The target was a DUF177 domain-containing protein from Alphaproteobacteria: MNKFIIKFDESILISSLKKKSGFISIIHDESDKLSISKRLELINLKDIYVELDYKKINSTDILVNYQLNAEGEQRCVVTLKAIKFNLKEKFTINFFDHNKIDLSSLEDEFIEPIYNSEINFSEIAIQMFYSFLDPYPKINNGNIKLDNFYKKTLSKNKNKNNPFEVLNNLNK

The starting design was a minibinder of 66 residues: MARFSGVFFKEFAKFPEDPENFEEKVAAFRDRYRHLFLYSPFGSRDEAEFDAYVDELEERFLRRLR

Here is the predicted structure of the unmutated complex.
Amino acid sequence: MNKFIIKFDESILISSLKKKSGFISIIHDESDKLSISKRLELINLKDIYVELDYKKINSTDILVNYQLNAEGEQRCVVTLKAIKFNLKEKFTINFFDHNKIDLSSLEDEFIEPIYNSEINFSEIAIQMFYSFLDPYPKINNGNIKLDNFYKKTLSKNKNKNNPFEVLNNLNK
Amino acid sequence: MARFSGVFFKEFAKFPEDPENFEEKVAAFRDRYRHLFLYSPFGSRDEAEFDAYVDELEERFLRRLR
């Protein structure tokens, strides 16, 4: 097995990936975890695990499947007490040359631009990690689950053609 | 100048869409993602770069609504 190991926050030239497909593991030391914790405004990050597999689609484009596991604590926005999290997420990122990307049609997959033939796999993992965290972590104190509110709002906007675009076109 | 990230655009699009509350959508996004952006590994601690980036997200989003 040829696992390619990279350091946290290392940018990788696409040409340095010699095989058409492979596995990458990202190494996080204690200072990396502290840096991530400070950036994401966590109380602490006890553990983080990031592995990915990649497949070069062509000379410029790469399909990447991530596995992200992370444990730590967030601060409750009401009581300021610690709330534990234990995330186990899988996601796919399509990396395309930035000149190929038409963001107006992207609704079902994450697509990321590639600049200078380099990818920072860690940065994308951190952005996705943050997106999985509860934006307003709360201990239940009389509120209906915040997830239900967001699910209701998001389901109204899951239409691939954004319903507000149609209305604005009629008024313009 | 500002490098565009698909993750930020998708996260911006997730915020509630209400034509009467669009400014609240932008404000909520800024509140949620400002710190994440400024502490990017690209070395930017520049508020003006974040503001320009959010302006670009807003412009692209409004263009889709037209």

The site combined a target helix bearing E123, Q127 and Y130, a loop and short strand running from L103 to Y115, and a patch around R39 and E41. The binder met it with its N-terminal loop, three helices and the loop after helix 2. All structures and outcomes described here were computed, and none came from a binding measurement. Each variant was compared with the parent sequence, meaning the best design up to that point, and only improvements were carried forward.

V7S+E17I was predicted to be harmful. In helix 1, binder V7 had rested against target Q127 and M128 and made a backbone hydrogen bond to E112, whereas serine only grazed M128. The binder shifted and lost hydrogen bonds to target Y115 and E107. Loop position 17 made no lasting contact in either form, so the loss of valine's nonpolar surface seemed the likelier cause.

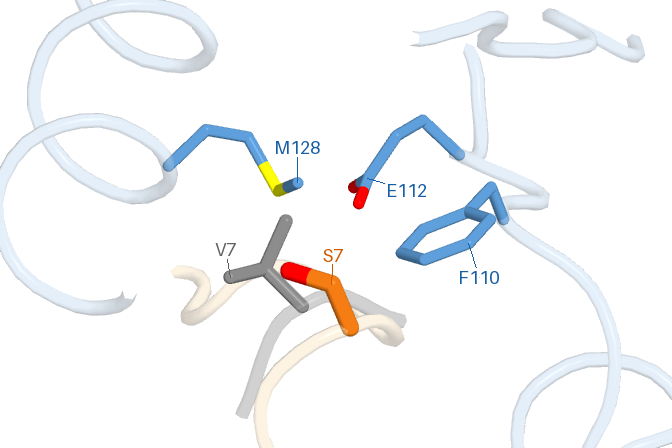
V7S near target F110, E112 and M128, with the parent overlaid on the variant's pose, the old side chain gray, the new one orange and target residues blue. Only one of the repeated predictions is pictured each time, with dashes for its possible hydrogen bonds; the description keeps to bonds found in a majority of the models.

F4I+P41L+R64A+R66Q was predicted to be severely damaging, and no reliable binding arrangement emerged. In the parent sequence, F4 had touched target L103, P41 had touched target D9 and E123, and R64 had formed a salt bridge with target E107. Binder R66 had no regular partner. The harm could not be assigned to any one edit.

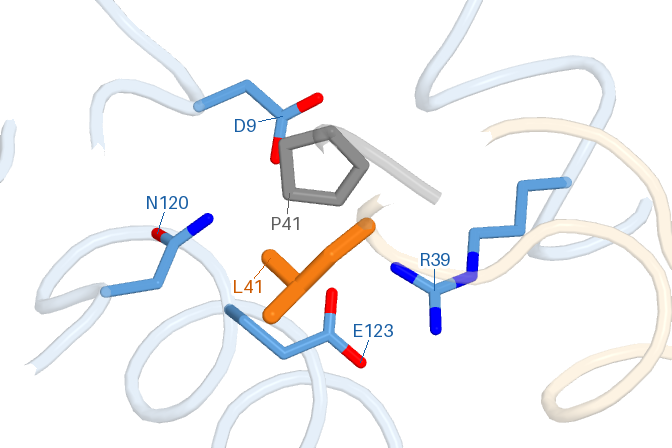
P41L beside target D9, R39, N120 and E123.

K10R+H35N+P41L was predicted to be advantageous and became the parent sequence. In a shifted pose, the loop leucine reached target F8, N120, S122 and I126 as well as D9 and E123, and both its backbone and binder S40 hydrogen-bonded to E123. Binder R10 gave up some of lysine's bonds to the target backbone but formed a salt bridge with E112, while N35 in helix 2 hydrogen-bonded to target E41. Any of these could have helped; leucine, for instance, offers more reach than proline and a free backbone NH.

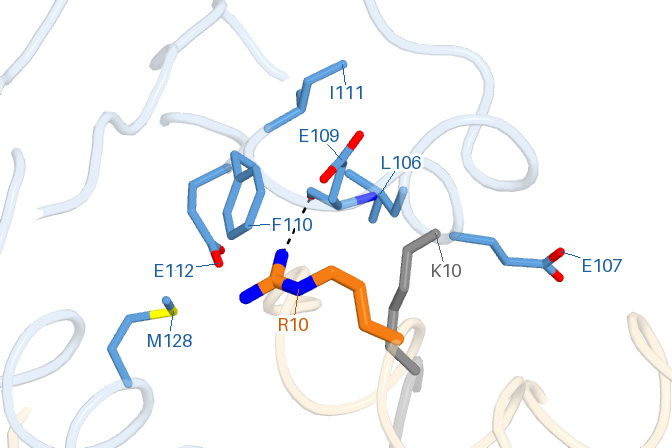
K10R with target E107, E109, F110 and E112.

For E20N+R32V+L41H+R64N, the predicted effect was harmful. Binder H41 only brushed target N120 and E123, its neighbor S40 lost its hydrogen bond, and N64 could not keep the salt bridge to target E107. Binder V32 still engaged target Y130 and P135, and position 20 had been marginal. Poorer loop packing and the lost charge pair were both plausible causes.

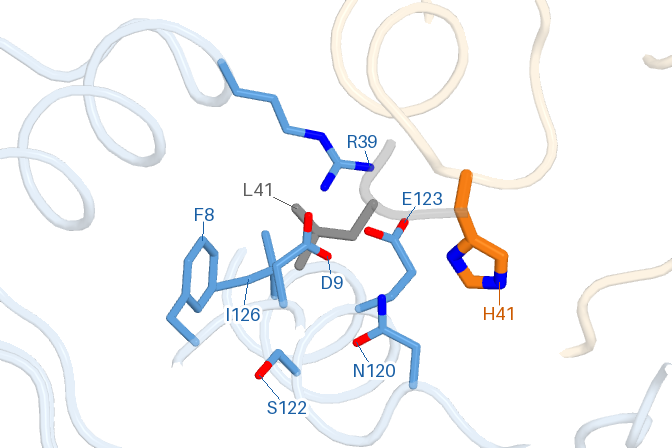
L41H among target F8, D9, N120, E123 and I126.

The single edit F42D was predicted to be helpful and was kept. The loop phenylalanine had lain against target N120 and E123, which aspartate scarcely reached once the binder had shifted. A large nonpolar ring may have suited this polar spot poorly, but the contacts did not explain the gain.

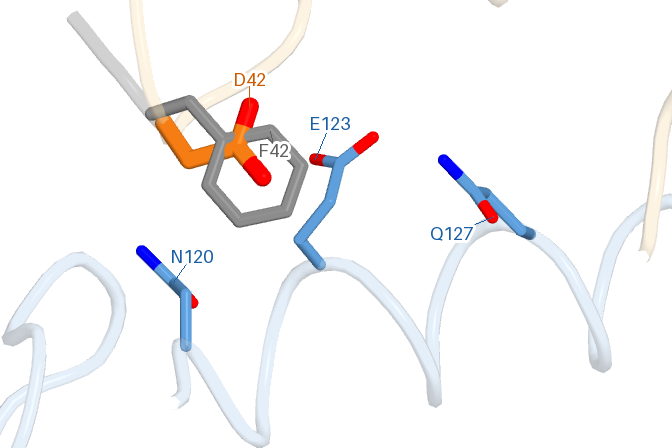
F42D next to target N120, E123 and Q127.

R10N+E11D+R32L came out as damaging in the prediction. Short, neutral N10 lost arginine's salt bridge to target E112 and its packing with E109 and F110, and binder D11 hardly reached target S131. Binder L32 retained the backbone bond to target Y130, while L41 slipped off target I126. The pattern suggested that helix 1 benefited from long, charged side chains, though no edit was isolated.

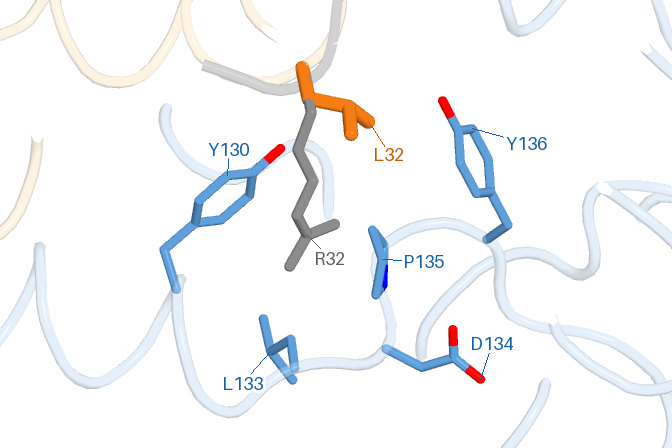
R32L near target Y130, P135 and Y136.

F15M+P16V+Y33F+Y39H was predicted to be advantageous, and all four edits entered the parent sequence. Binder positions 15 and 16 remained off the interface, F33 met target Y130 as tyrosine had, and H39 preserved both the packing and the backbone bond with target R39. The pose shifted without adding contacts, leaving the reason for the gain unclear.

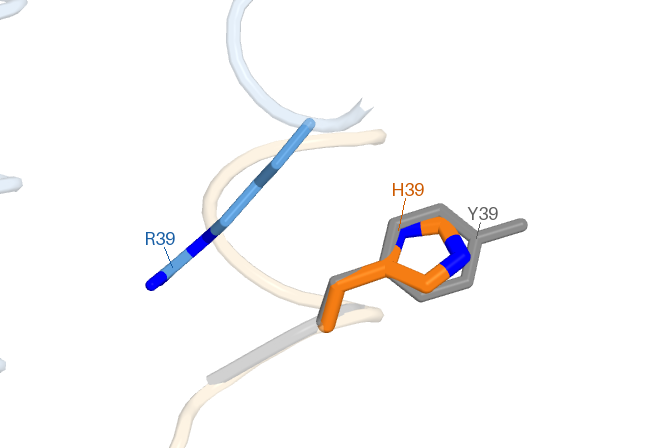
Binder edit Y39H beside target R39.

F4R+N35E was predicted to be harmless but brought no gain, so it was not kept. Binder R4 held on to target L103 and the backbone bond to Y115 while giving up the ring's wider packing. Binder E35 touched target E41 without asparagine's hydrogen bond, and V7 lost its bond to target E112. These lost contacts appeared dispensable in this setting.

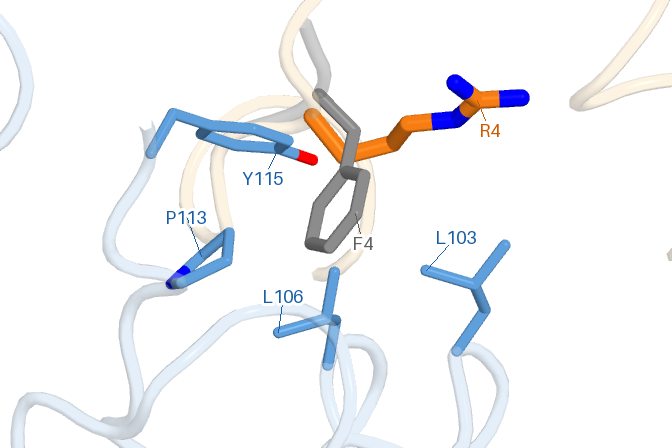
F4R with target L103, L106, P113 and Y115, the parent overlaid on the variant's pose.

With G6Y+R10Y+S40R+D42S, the predicted damage was severe, and the binder could not be placed with confidence. Binder G6 and R10 had both engaged target E112, and S40 had bonded to target E123, while D42 had made only glancing contact. Bulky replacements for glycine and serine may have crowded the interface, and tyrosine could not supply arginine's charge.

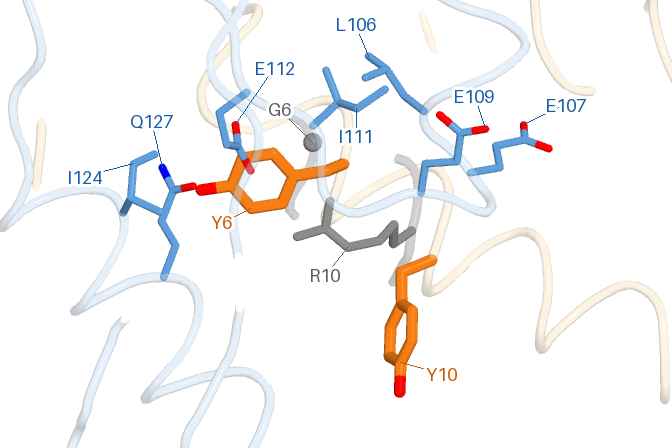
G6Y and R10Y near target E109, E112 and Q127, the variant superimposed on the parent's pose.

R3L+E11S+N35K+D42H was predicted to be very harmful. The binder adopted a different pose, in which position 3 left target Y115 for E112, I124 and M128, and binder S11 only skimmed target S131. Binder K35 formed a salt bridge with target E41, and H42 bonded to target Y115. Attractive individual contacts thus did not guarantee a better complex.

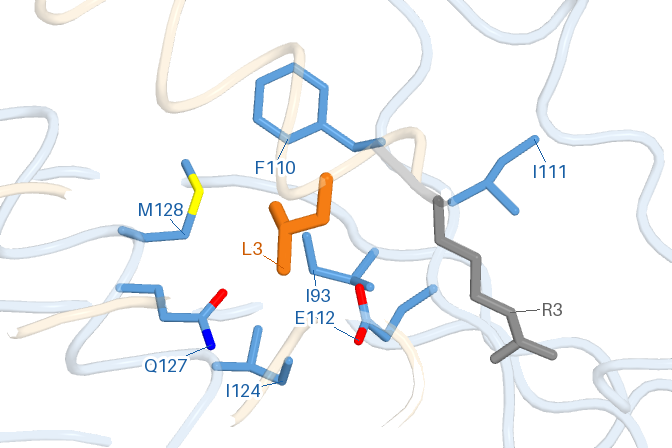
R3L by target E112, I124 and M128, the parent overlaid on the variant's pose.

The prediction for L36W+H39Y+L41E was strongly damaging, with no dependable pose. Binder H39Y merely restored an earlier residue, which cast more suspicion on the other edits. Tryptophan may have been too large where L36 had fitted against target Q127 and Y130. Glutamate in place of L41 would have brought negative charge toward target D9 and E123 and removed nonpolar surface from F8 and I126.

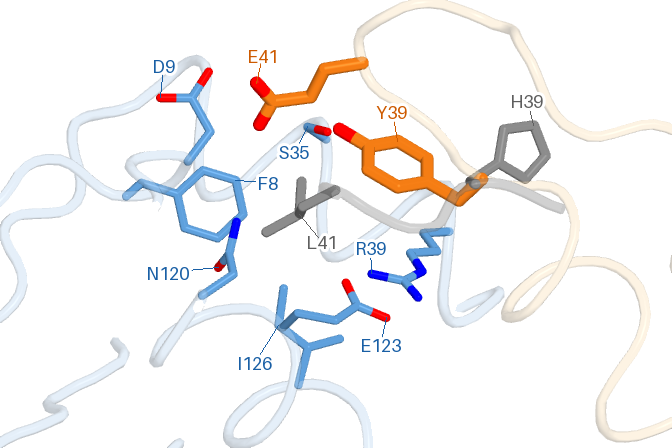
L41E and H39Y near target D9, R39 and E123, the variant superimposed on the parent's pose.

R32E+L36G+R64E was predicted to be highly harmful and left the binder's position uncertain. Glycine removed the side chain that had met target Q127 and Y130, and may also have loosened helix 2. The charge reversals affected binder R32, formerly against target Y130 and P135, and binder R64, formerly paired with target E107. This variant could not separate their effects.

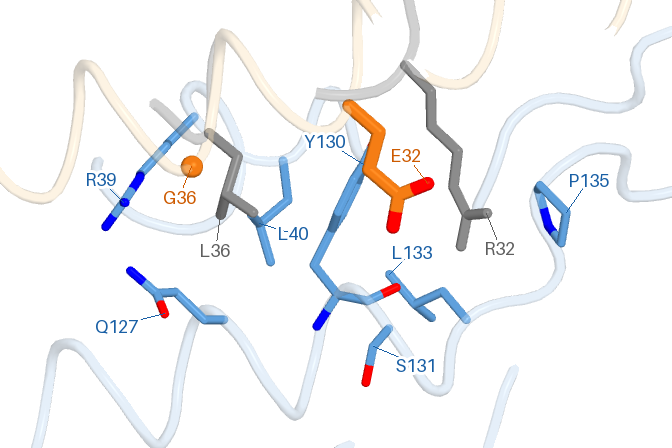
L36G and R32E near target Q127, Y130 and P135, the variant superimposed on the parent's pose.

R3E was predicted to be tolerated, leaving the parent sequence unchanged. Glutamate lay against target Y115 just as arginine had, which suggested that this N-terminal contact depended little on charge.

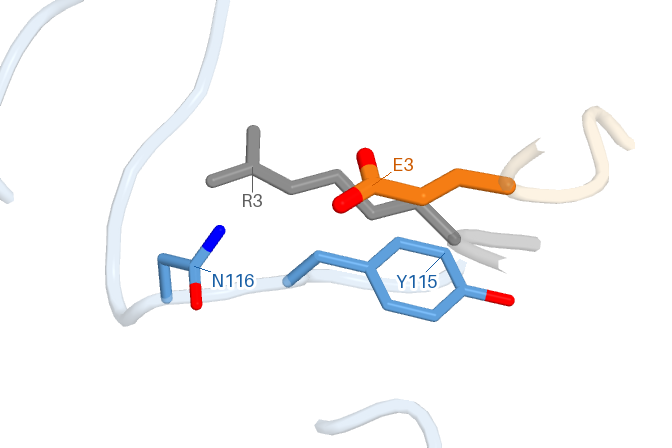
R3E alongside target Y115 and N116.

For F4Y, the predicted effect was neutral, and the edit was not retained. Tyrosine kept the contact with target L103 and the backbone bond to Y115 but no longer packed against I101, L106, P113 or Y115. As with arginine here, the surviving contacts seemed sufficient.

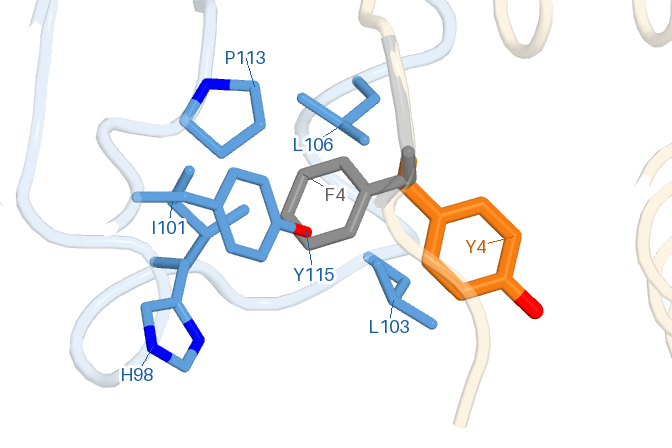
F4Y among target I101, L103, L106, P113 and Y115.

L41V was predicted to be damaging. Valine touched target N120 and E123 but lost F8, D9, S122 and I126, and the hydrogen bonds to E123 from its own backbone and from binder S40 disappeared. Because both side chains are nonpolar, this isolated edit implied that leucine's length and shape mattered beyond hydrophobicity alone.

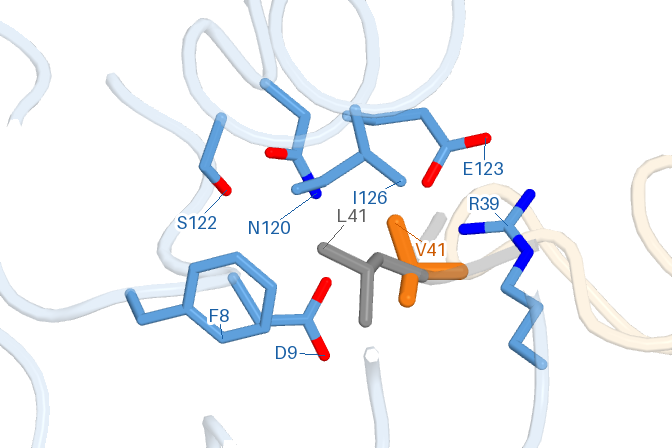
L41V with target F8, D9, N120, E123 and I126.

S40Y alone was predicted to be severely harmful, yielding no trustworthy placement of the binder. Serine's small hydroxyl side chain had hydrogen-bonded to target E123. Tyrosine carries its hydroxyl beyond a large ring and probably did not fit, a reading consistent with the earlier variant containing S40R.

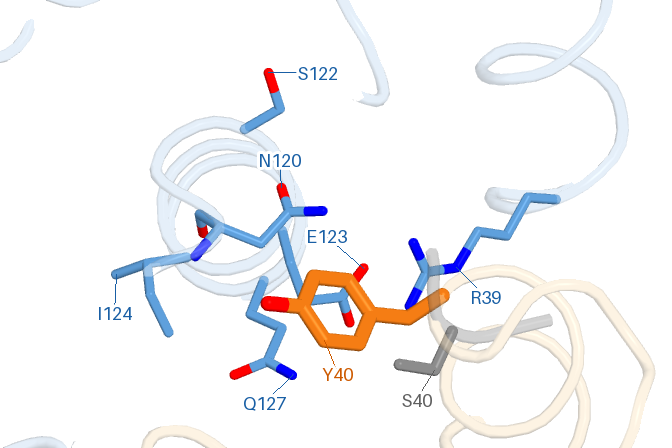
S40Y near target R39, E123 and Q127, the variant superimposed on the parent's pose.

S44E+R60L was predicted to be helpful and was carried forward. In helix 3, leucine took over arginine's contact with target L103, plausibly a better nonpolar match, while loop position 44 stayed clear of the target. Binder D42 gained a hydrogen bond to target N120, R64 gained one to the backbone of target L106, and R10 moved from target E107 to D108. Binder S5 lost its bond to target E112, and F9 left target L103. Neither edit was tested alone.

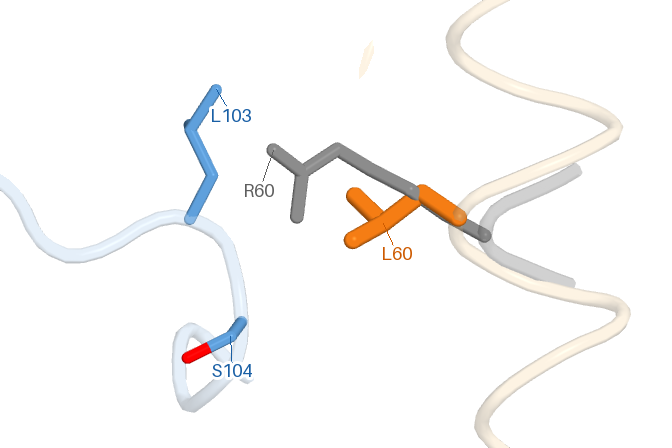
R60L beside target L103 and S104.

R32E on its own was predicted to be harmless, though no improvement, and was not adopted. In a shifted pose, glutamate lost target P135 but kept the packing and backbone bond with Y130. A backbone bond can survive a change of side chain, and the earlier damage from R32E+L36G+R64E now seemed more likely to have involved the other two edits.

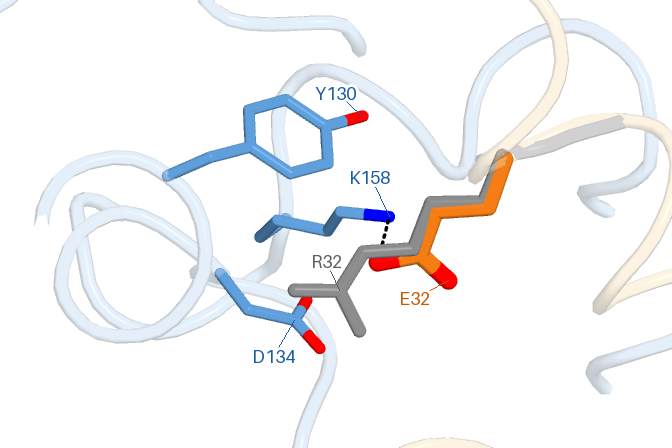
R32E near target Y130, D134 and K158, the parent overlaid on the variant's pose.

The best design overall carried K10R+F15M+P16V+Y33F+H35N+Y39H+P41L+F42D+S44E+R60L. It was predicted to be far better than the start, with a confidently modelled interface.

Its sequence was: MARFSGVFFREFAKMVEDPENFEEKVAAFRDRFRNLFLHSLDGERDEAEFDAYVDELEELFLRRLR

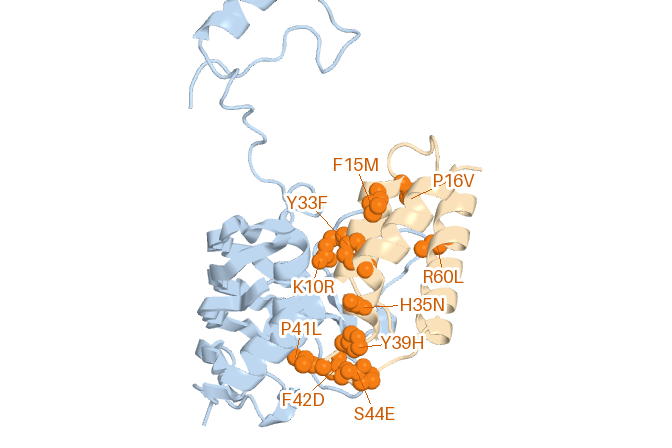
The final complex, with the target pale blue, the binder pale orange and side chains that differ from the start shown as orange spheres.

The predictions most clearly favored a small hydrogen-bonding serine at binder position 40, facing target E123, and a leucine at 41, reaching target F8 and I126. Evidence from combined edits also supported binder G6, V7 and a long, positive R10 around target E112, leucine at 36 against target Q127 and Y130, and leucine at 60 with arginine at 64 along the target's L103 loop. Aspartate was preferred to phenylalanine at binder position 42. Binder positions 3, 4 and 32 accepted different side chains, the last two while keeping their backbone bonds to target Y115 and Y130. The predictions argued against bulk at binder position 40 and a shorter or polar residue at 41 and, less directly, against enlarging G6, making V7 polar, removing the charge of R10 or R64, or greatly changing the size of L36.